# A minibinder against 2-succinyl-6-hydroxy-2,4-cyclohexadiene-1-carboxylate synthase

Target sequence: MHWILLRGLTREQSHWGSFPHRLEEAFPGHQFHLVDLPGTGVHFKDSSPDRIAEIREKVRRSVGHIPAPYNLIALSMGGMVALDWAQHVTEGEIQNLVLINTSSGFSLPWRRMRPGAWPRIVRLLTRRELFDREVDILRLTSNRPVDLDVMKHWYSIQRQRPVSYANAYAQMKAAMAYKPLPQRPLPNALVLASKGDRIVHWSCSKVFEQRWQWTLKVHSSAGHDLPMDDPEWVIQQIKNWLPK

Starting binder, 66 residues: MPFLEYFGLTEEDLKEEFEEFREDDKYDDADDDDPELKKKHRKVYYRIFKKILGKDFFDKWFDSLD

Predicted structure:
Amino acid sequence: MHWILLRGLTREQSHWGSFPHRLEEAFPGHQFHLVDLPGTGVHFKDSSPDRIAEIREKVRRSVGHIPAPYNLIALSMGGMVALDWAQHVTEGEIQNLVLINTSSGFSLPWRRMRPGAWPRIVRLLTRRELFDREVDILRLTSNRPVDLDVMKHWYSIQRQRPVSYANAYAQMKAAMAYKPLPQRPLPNALVLASKGDRIVHWSCSKVFEQRWQWTLKVHSSAGHDLPMDDPEWVIQQIKNWLPK
Amino acid sequence: MPFLEYFGLTEEDLKEEFEEFREDDKYDDADDDDPELKKKHRKVYYRIFKKILGKDFFDKWFDSLD
């Protein structure tokens, strides 16, 4: 199986940390491809579109060398890209879809960005130093105890491949404007949500279960970056869900 | 520079909206179906996003919410 991993707003493949290696160990013979959205990671010098559909088209083109069908694991805005992809391709291109802490226009803005997150978001938006901003993002998105090595790692990622302000803004607009088509794109998908997510209320994931009868699994305490906070839980949910 | 300056804003420009959201756990665990909280959230989010996104983008986006 070919898996494509998509991260969210301003994040890139290096932010996955150890999670891709854990996936390789858990699913021998599967292949995991870490893909950066336009404007981030290996594409940080490119301009990002400000619409999910255009971001999706660029991502889809970037994996044209990988044989279909694709299996997607997608976090946050990456999940919006993955959903849009599943809704705009021929049957069979997307085989398995795993969404993690994904919001959409099926939910109201205060569910897509919880009111309690605003003090932390204001602080992060006002930081002058990259290290301080990256620490604020980490603390907003992870519920694990403070880890200096992770802070240094996240700082190093953005120091080497900084997301531009224009690209961060374009991605934010794309995410805010995104609303799925009403038609269910796949018979089933796995939807993972965190009750401890300080940004996205887990009801944003419950809407996919309610509308499309997709499988919902809810972690009781992890943060927005669920694969960072509890990678083994995520892997176990995928193992339990996949046919065999 | 800070991301907020890129938006053309300062902390003072958003002071009222941020005061509304200051560390109030009742928004995190409040009844999602409470009509007074829904009305309050819609009003405050309207003001914040209009300032950040600009009028043209915001009007198109906000009119699409239902």
């Amino acid at each position: 199986m070919h898996w494509i991993l998509l991260r969210g707003l301003t994040r890139e493949q290096s932010h996955w940390g150890s999670f891709p290696h854990r996936l390789e160990e858990a699913f021998p013979g599967h292949q995991f491809h870490l893909v950066d959205l336009p404007g981030t990671g290996v594409h940080f010098k490119d301009s990002s579109p400000d619409r999910i559909a255009e971001i999706r088209e660029k991502v889809r083109r970037s994996v044209g060398h990988i044989p279909a069908p694709y299996n997607l694991i997608a976090l946050s805005m990456g999940g919006m890209v993955a959903l849009d992809w599943a809704q705009h391709v021929t049957e069979g291109e997307i085989q398995n879809l795993v969404l993690i802490n994904t919001s959409s226009g099926f939910s109201l803005p205060w569910r897509r960005m919880r009111p309690g997150a605003w003090p932390r978001i204001v602080r992060l938006l006002t930081r002058r130093e990259l290290f301080d901003r990256e620490v604020d993002i980490l603390r907003l998105t992870s519920n694990r105890p403070v880890d200096l090595d992770v802070m240094k790692h996240w700082y190093s990622i953005q120091r080497q491949r900084p997301v531009s302000y224009a690209n961060a803004y374009a991605q934010m607009k794309a995410a805010m404007a995104y609303k799925p088509l009403p038609q269910r794109p796949l018979p089933n998908a796995l939807v993972l949500a965190s009750k401890g997510d300080r940004i996205v209320h887990w009801s944003c994931s419950k809407v996919f279960e309610q509308r499309w009868q997709w499988t919902l699994k809810v972690h009781s305490s992890a943060g927005h970056d669920l694969p960072m906070d509890d990678p083994e839980w995520v892997i176990q949910q995928i193992k339990n869900w996949l046919p065999k | 520079m800070p991301f907020l300056e890129y938006f053309g804003l300062t902390e003072e420009d958003l002071k009222e909206e941020f005061e509304e959201f200051r560390e109030d756990d009742k928004y995190d665990d409040a009844d999602d179906d409470d009509p007074e909280l829904k009305k309050k959230h819609r009003k405050v989010y309207y003001r914040i996003f209009k300032k950040i996104l600009g009028k043209d983008f915001f009007d198109k986006w906000f009119d699409s919410l239902d």

The site on the synthase comprised a stretch from Leu108 to Arg128, rich in tryptophan, proline and arginine, and a helical face from Tyr165 to Ala177. All structures and binding outcomes were computed rather than measured. Each variant was made from, and compared with, the template, meaning the best design up to that point.

## The surface around target Leu125 and Tyr165

With I52F and L65A, the binder was predicted to bind about as tightly as the starting design. Phe52 kept the backbone hydrogen bond to target Tyr169 and added packing against Trp118 and Leu125, while Ala65 gave up the leucine's contact with target Pro109. Gain and loss may have cancelled, and neither mutation was kept.

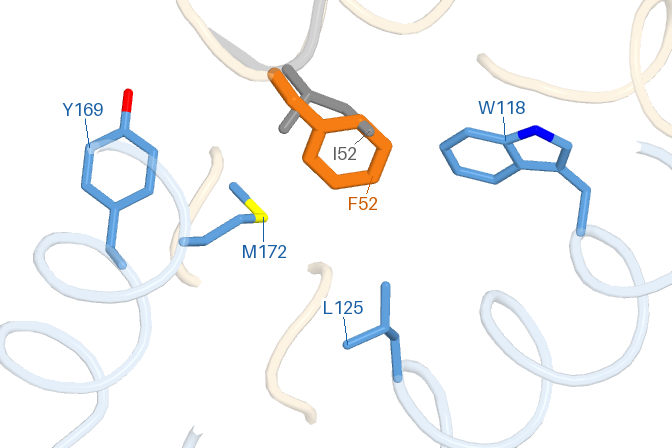
I52F beside target Trp118, Leu125, Tyr169 and Met172, with the old side chain gray, the new one orange and target residues blue. Here and below, any dashes link polar atoms that lie close in one sampled model; the discussion ignores those that don't recur across predictions.

Judged against the template, the modelled hold of the F3Y, H41F and I48E variant was far looser. No reliable pose emerged. Binder Phe3 had nestled among target Leu125, Arg133, Tyr165 and Ala168, His41 against Trp110, and Ile48 against Trp118. Burying a new hydroxyl or carboxylate could have been costly, but the mutations were not separated.

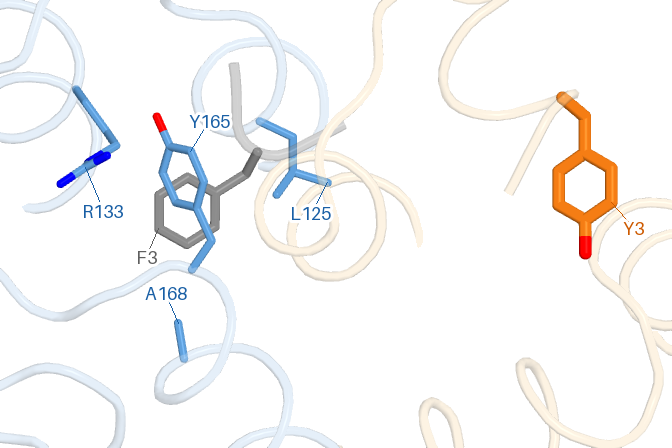
F3Y, laid onto the earlier pose, with target Leu125, Arg133, Tyr165 and Ala168.

The sequence containing F3M and H41F bound with essentially unchanged predicted tightness. Met3 preserved the main-chain hydrogen bond with target Leu125 and still touched Tyr165, while Phe41 met target Trp110 and Pro115. The template stayed, but this tolerance suggested that F3Y or I48E lay behind the preceding loss.

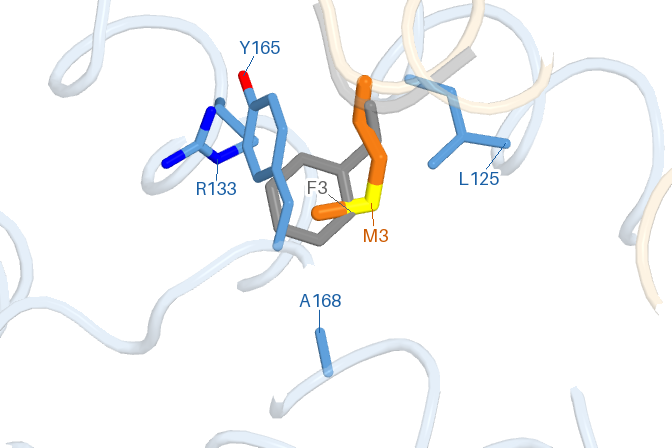
F3M with target Leu125, Arg133, Tyr165 and Ala168.

With P2S and W61Y, the binder was predicted to bind more tightly, and this variant became the template. Ser2 touched only target Thr126, where proline had also reached Arg127 and Arg128. In helix 4, Tyr61 exchanged the tryptophan's contacts with target Pro109 and Met176 for packing and a hydrogen bond at target Arg51. Either a more flexible N-terminus or the new polar contact could have helped.

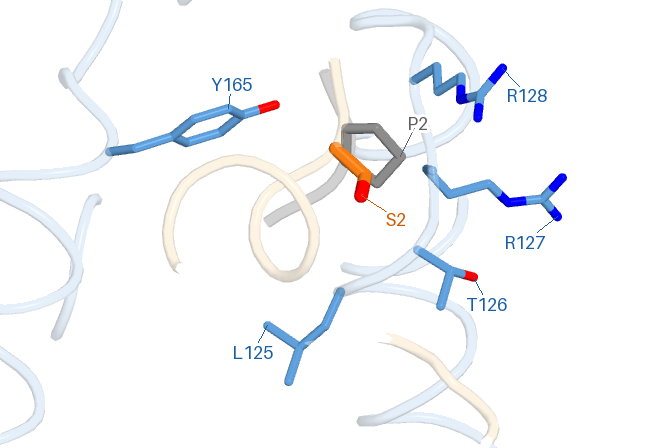
P2S with target Leu125 to Arg128 and Tyr165.

## Binder helix 3 and the N-terminal segment

The K39E variant's computed hold was neither firmer nor looser than the template's. Neither lysine nor glutamate at this helix 3 position made lasting contact with the target, which probably explained the indifference to charge reversal. Lys39 was retained.

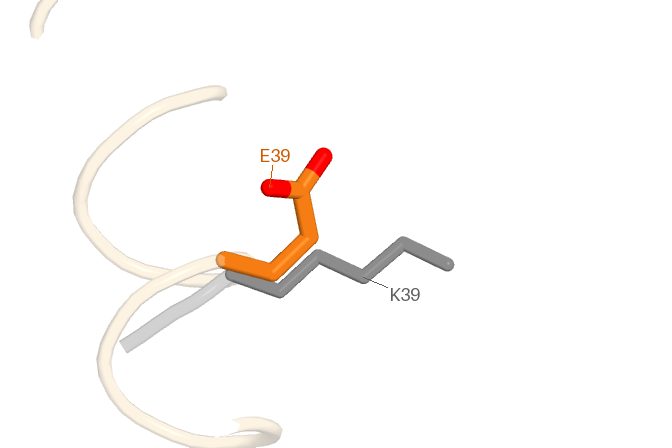
K39E, with no target residue near enough to be drawn.

The sequence containing Y6I and K38R was predicted to bind more loosely and was set aside. Ile6 still met target Tyr165, and Arg38 added target Leu108 to the lysine's contact with Trp110. These contacts did not explain the decline, although a branched aliphatic group may have replaced an aromatic ring poorly against Tyr165.

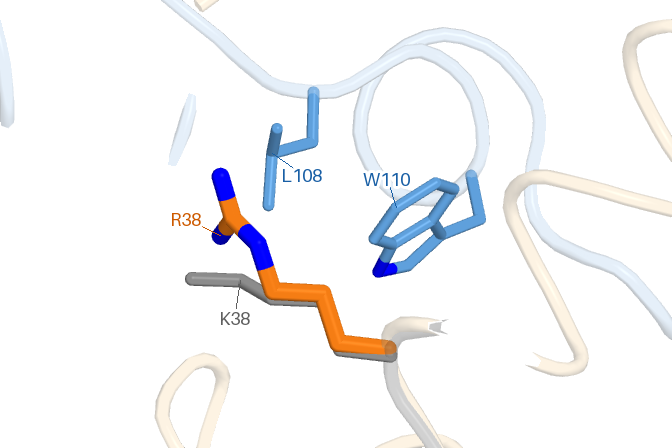
K38R with target Leu108 and Trp110.

With F3G, F7Y and D32G, predicted binding was far weaker, and the binder could not be placed with confidence. The glycines removed the Phe3 ring from target Leu125, Tyr165 and Tyr169 and the Asp32 carboxylate from Arg111, while Tyr7 added a hydroxyl near the target tyrosines. Lost packing and a less stable first helix were plausible causes.

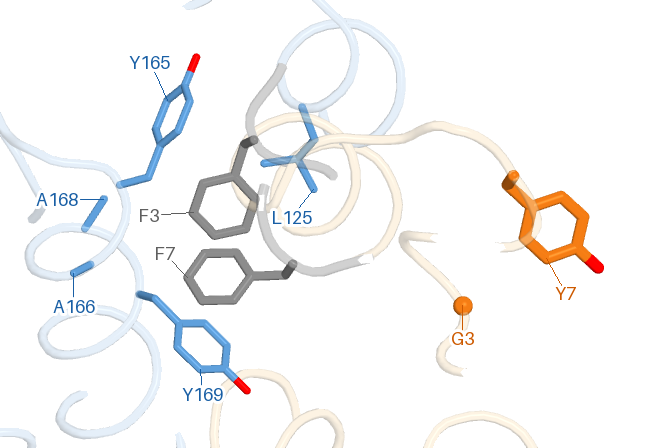
F7Y and F3G, laid onto the earlier pose, with target Leu125, Tyr165, Ala166, Ala168 and Tyr169.

The modelled hold of the M1V and F62I variant matched that of the template, which remained in place. Val1 kept the hydrogen bond to target Tyr165, as expected of a bond made by the backbone. Ile62 lost the phenylalanine's contact with target Met176 at no evident cost.

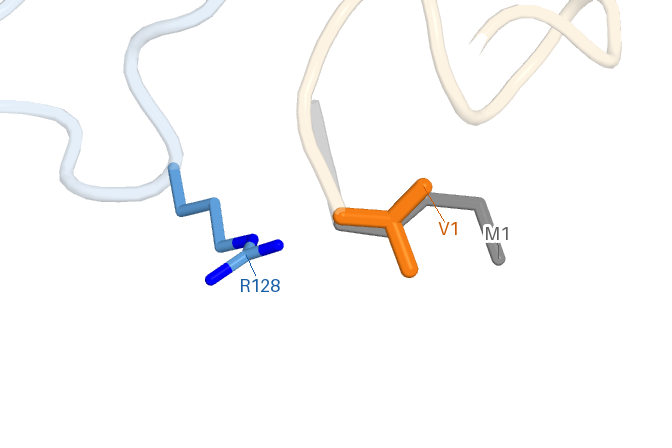
M1V with target Arg128.

## The stretch from target Pro109 to Pro119

The sequence containing F21W and R22M bound about as tightly in the prediction and was not adopted. In helix 2, Trp21 stayed on target Pro115 but left Trp118. Met22, replacing an arginine without steady contact, covered target Pro115, Trp118 and Pro119, so the packing seemed largely redistributed.

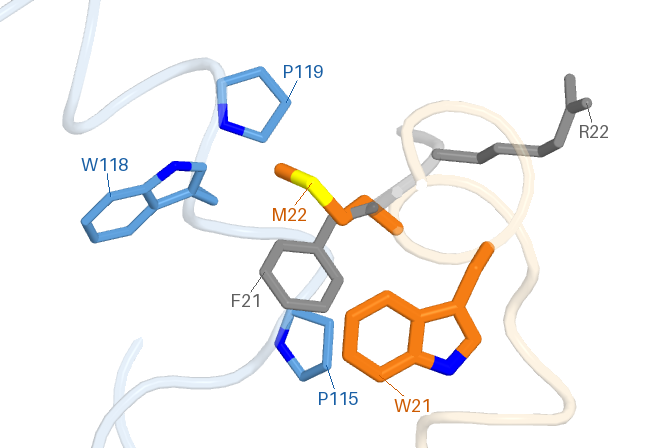
R22M and F21W with target Pro115, Trp118 and Pro119.

With D32W and L53Y, computed binding was about the same, and the template stood. Trp32 traded a salt bridge to target Arg111 for packing across Trp110, Arg111, Arg114 and Pro115. Tyr53 lay against target Tyr169, Met172 and Lys173 but lost the backbone hydrogen bond to Tyr169. Broader packing may only have repaid the lost polar bonds.

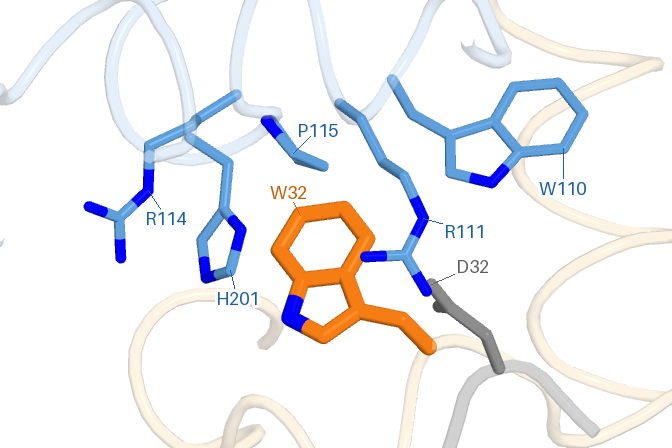
D32W with target Trp110, Arg111, Arg114, Pro115 and His201.

Judged against the template, the F49R variant's predicted hold was far looser, and it yielded no trustworthy pose. Phe49 had projected from helix 3 onto target Pro109 and Met176. This single mutation isolated the position's sensitivity, most likely because those nonpolar partners could not compensate for taking a charged group out of water.

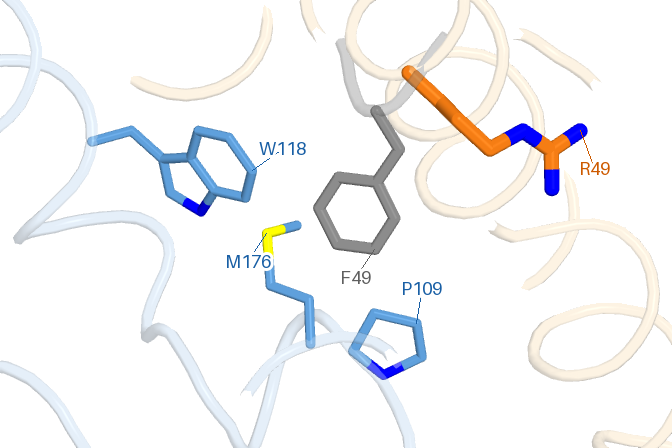
F49R with target Pro109, Trp118 and Met176.

The sequence containing E5R, F21N and I52K bound more loosely in the model and was dropped. Arg5 turned a salt bridge with target Arg128 into an encounter between like charges. Asn21 left target Pro115 and Trp118 for Pro119, and Lys52 lost the isoleucine's packing against target Trp118 and Met172. The whole binder shifted, and any of these mutations could have contributed.

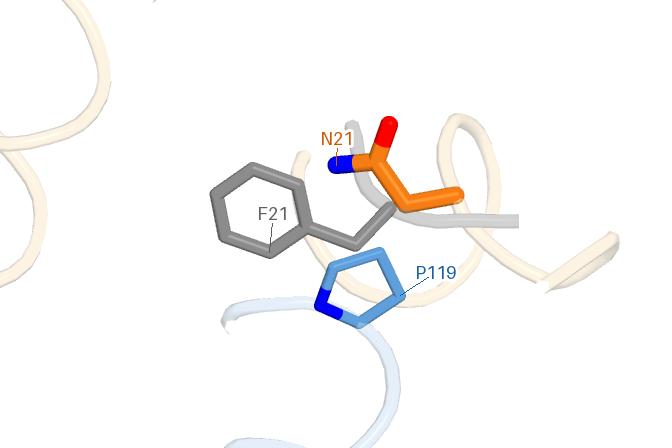
F21N with target Pro119, the old binder laid onto the new pose.

With F21V and K38R, the binder was expected to bind just as tightly, and neither was carried forward. Val21 retained contact with target Pro115, suggesting that a smaller nonpolar group sufficed. Arg38 again met target Leu108 and Trp110, and its acceptance here pointed to Y6I as the likelier liability in the earlier pair.

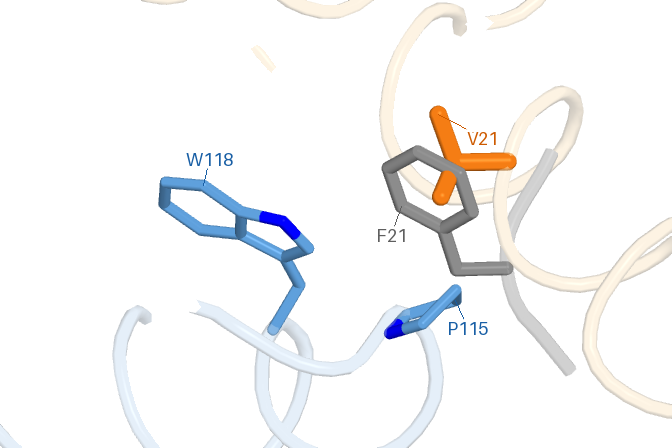
F21V with target Pro115 and Trp118.

## Binder helices 1 and 2 and their surroundings

The F7A variant's predicted hold was firmer, and it became the template. Phe7 had rested on target Tyr165 and Tyr169, whereas alanine made no persistent contact. However, binder Phe3 gained a backbone hydrogen bond to target Tyr165 and packing against Ala168, and binder Tyr6 reached target Ala166. Removing the bulky ring apparently let its neighbours settle closer.

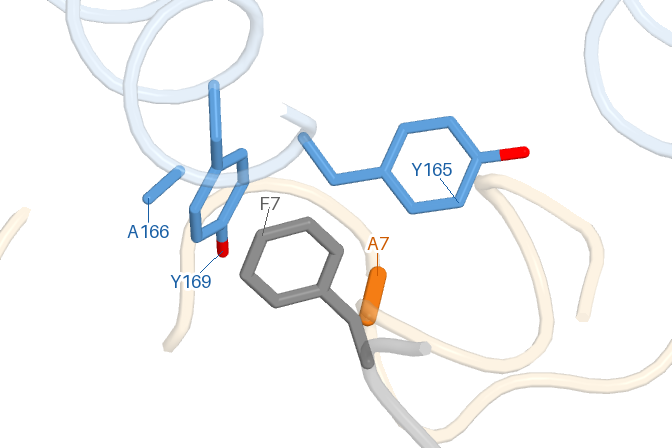
F7A with target Tyr165, Ala166 and Tyr169.

The sequence containing S2Y and Y6Q was predicted to bind far more loosely. Where serine had sat against target Thr126, Tyr2 only grazed Leu125 and Arg127. Gln6 kept target Tyr165 but lost Ala166 and Tyr169. Backbone hydrogen bonds from binder Met1 and Phe3 also disappeared, suggesting that bulk at position 2, loss of the ring at 6, or both had unseated the N-terminus.

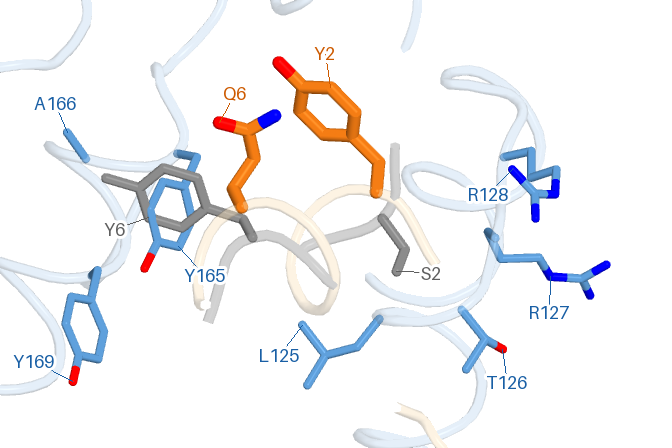
S2Y and Y6Q with target Leu125 to Arg128, Tyr165, Ala166 and Tyr169.

With S2T and A7I, modelled binding was tighter, and both entered the template. Thr2 reached target Arg128 as well as Thr126, and Ile7 restored contact with target Tyr169. Isoleucine may have filled the space without phenylalanine's crowding, although its contribution was not isolated.

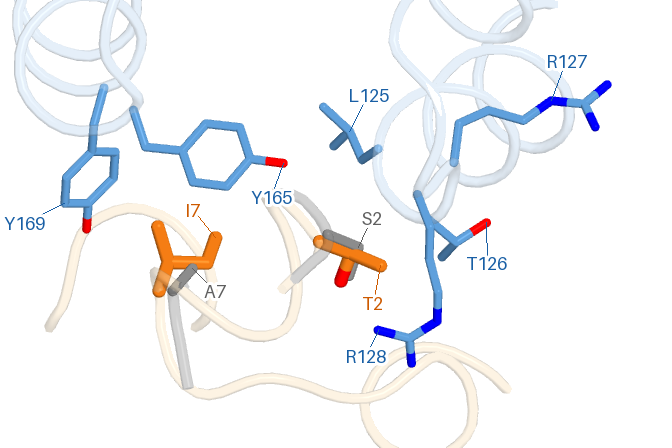
S2T and A7I with target Leu125 to Arg128, Tyr165 and Tyr169.

The computed hold of the F3A, K38E and R42W variant was far looser, with no dependable pose. Phe3 had been enclosed by target Leu125, Tyr165, Ala168, Tyr169 and Met172, while binder Lys38 and Arg42 had lain against target Trp110. Truncating Phe3 was again a reasonable suspect, but disruption around Trp110 could not be excluded.

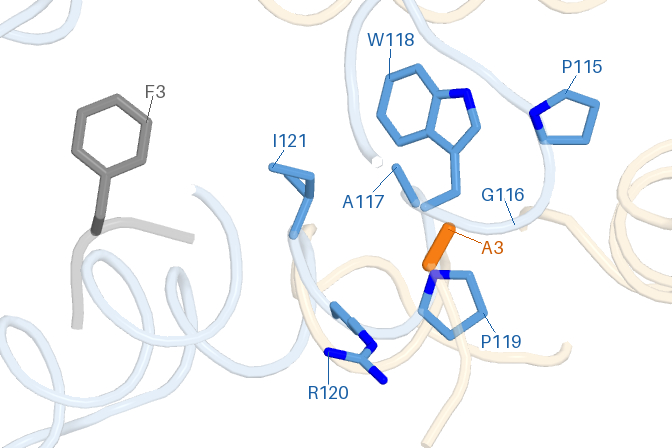
F3A, with target residues Pro115 to Ile121 drawn.

The sequence containing T2S, F18L and D24L was predicted to bind more tightly and became the template. Ser2 kept target Thr126 but released Arg128. Leu18 added target Pro119 to the phenylalanine's partners, Trp118 and Val122, and Leu24 met target Pro115 where aspartate had made no steady contact. Binder Asp25 also gained a hydrogen bond to the backbone of target Gly116. A closer fit of helix 2 was the likely benefit, though no single mutation could be credited.

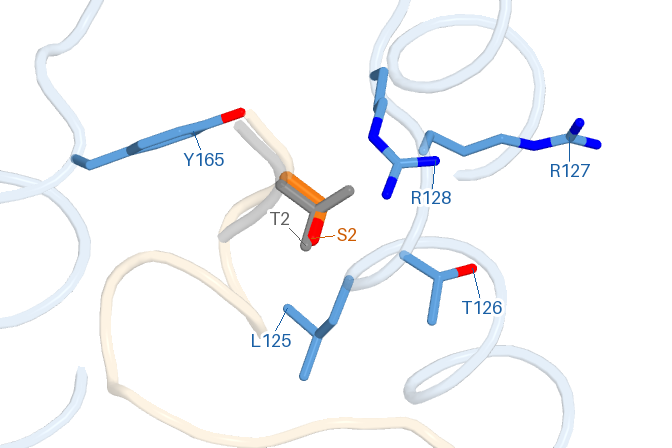
T2S with target Leu125 to Arg128 and Tyr165.

## The interface as a whole

This last template was the best design overall, with a confidently modelled interface and far better predicted binding than the start. It differed from the start by P2S, F7I, F18L, D24L and W61Y.

Final binder: MSFLEYIGLTEEDLKEELEEFRELDKYDDADDDDPELKKKHRKVYYRIFKKILGKDFFDKYFDSLD

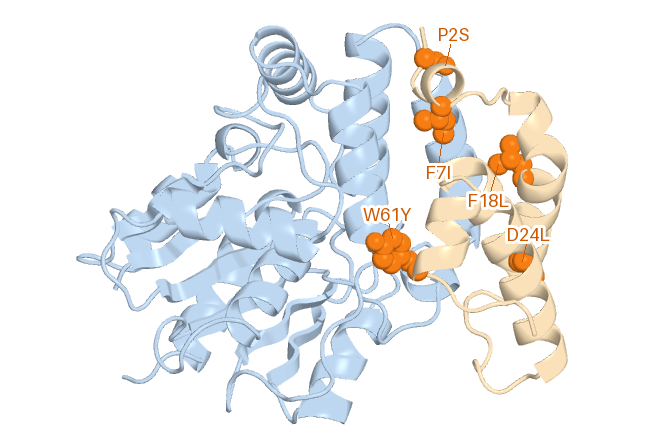
The final complex, with the target pale blue, the binder pale orange and side chains that differ from the start as orange spheres.

The predictions favored a binder N-terminus held by backbone hydrogen bonds to target Leu125 and Tyr165. That arrangement went with serine or threonine at binder position 2, a large hydrophobe such as phenylalanine or methionine at 3, glutamate at 5 opposite target Arg128, tyrosine at 6, and a nonpolar residue smaller than phenylalanine at 7.

Across target Pro109 to Val122 and Met176, they favored a continuous nonpolar surface: binder Leu18, Leu24 and a hydrophobe at 21 in helix 2, with Ile48, Phe49 and a hydrophobe at 52 in helix 3. Binder Tyr45 supplied packing and hydrogen bonds, though it was never varied. At the margins, binder Tyr61 lay against target Arg51, and an acidic loop faced target Arg111 and Arg114. Binder positions 1, 39, 62 and 65 tolerated the substitutions tried.

The clearest thing to avoid was a charge in place of binder Phe49. Combined mutations also argued, less directly, against charges at 48 or 52, arginine at 5, a very small residue at 3, a bulky one at 2, and loss of the ring at 6. Larger side chains and added contacts did not by themselves improve predicted binding, which seemed to depend more on letting the helices sit close to the target.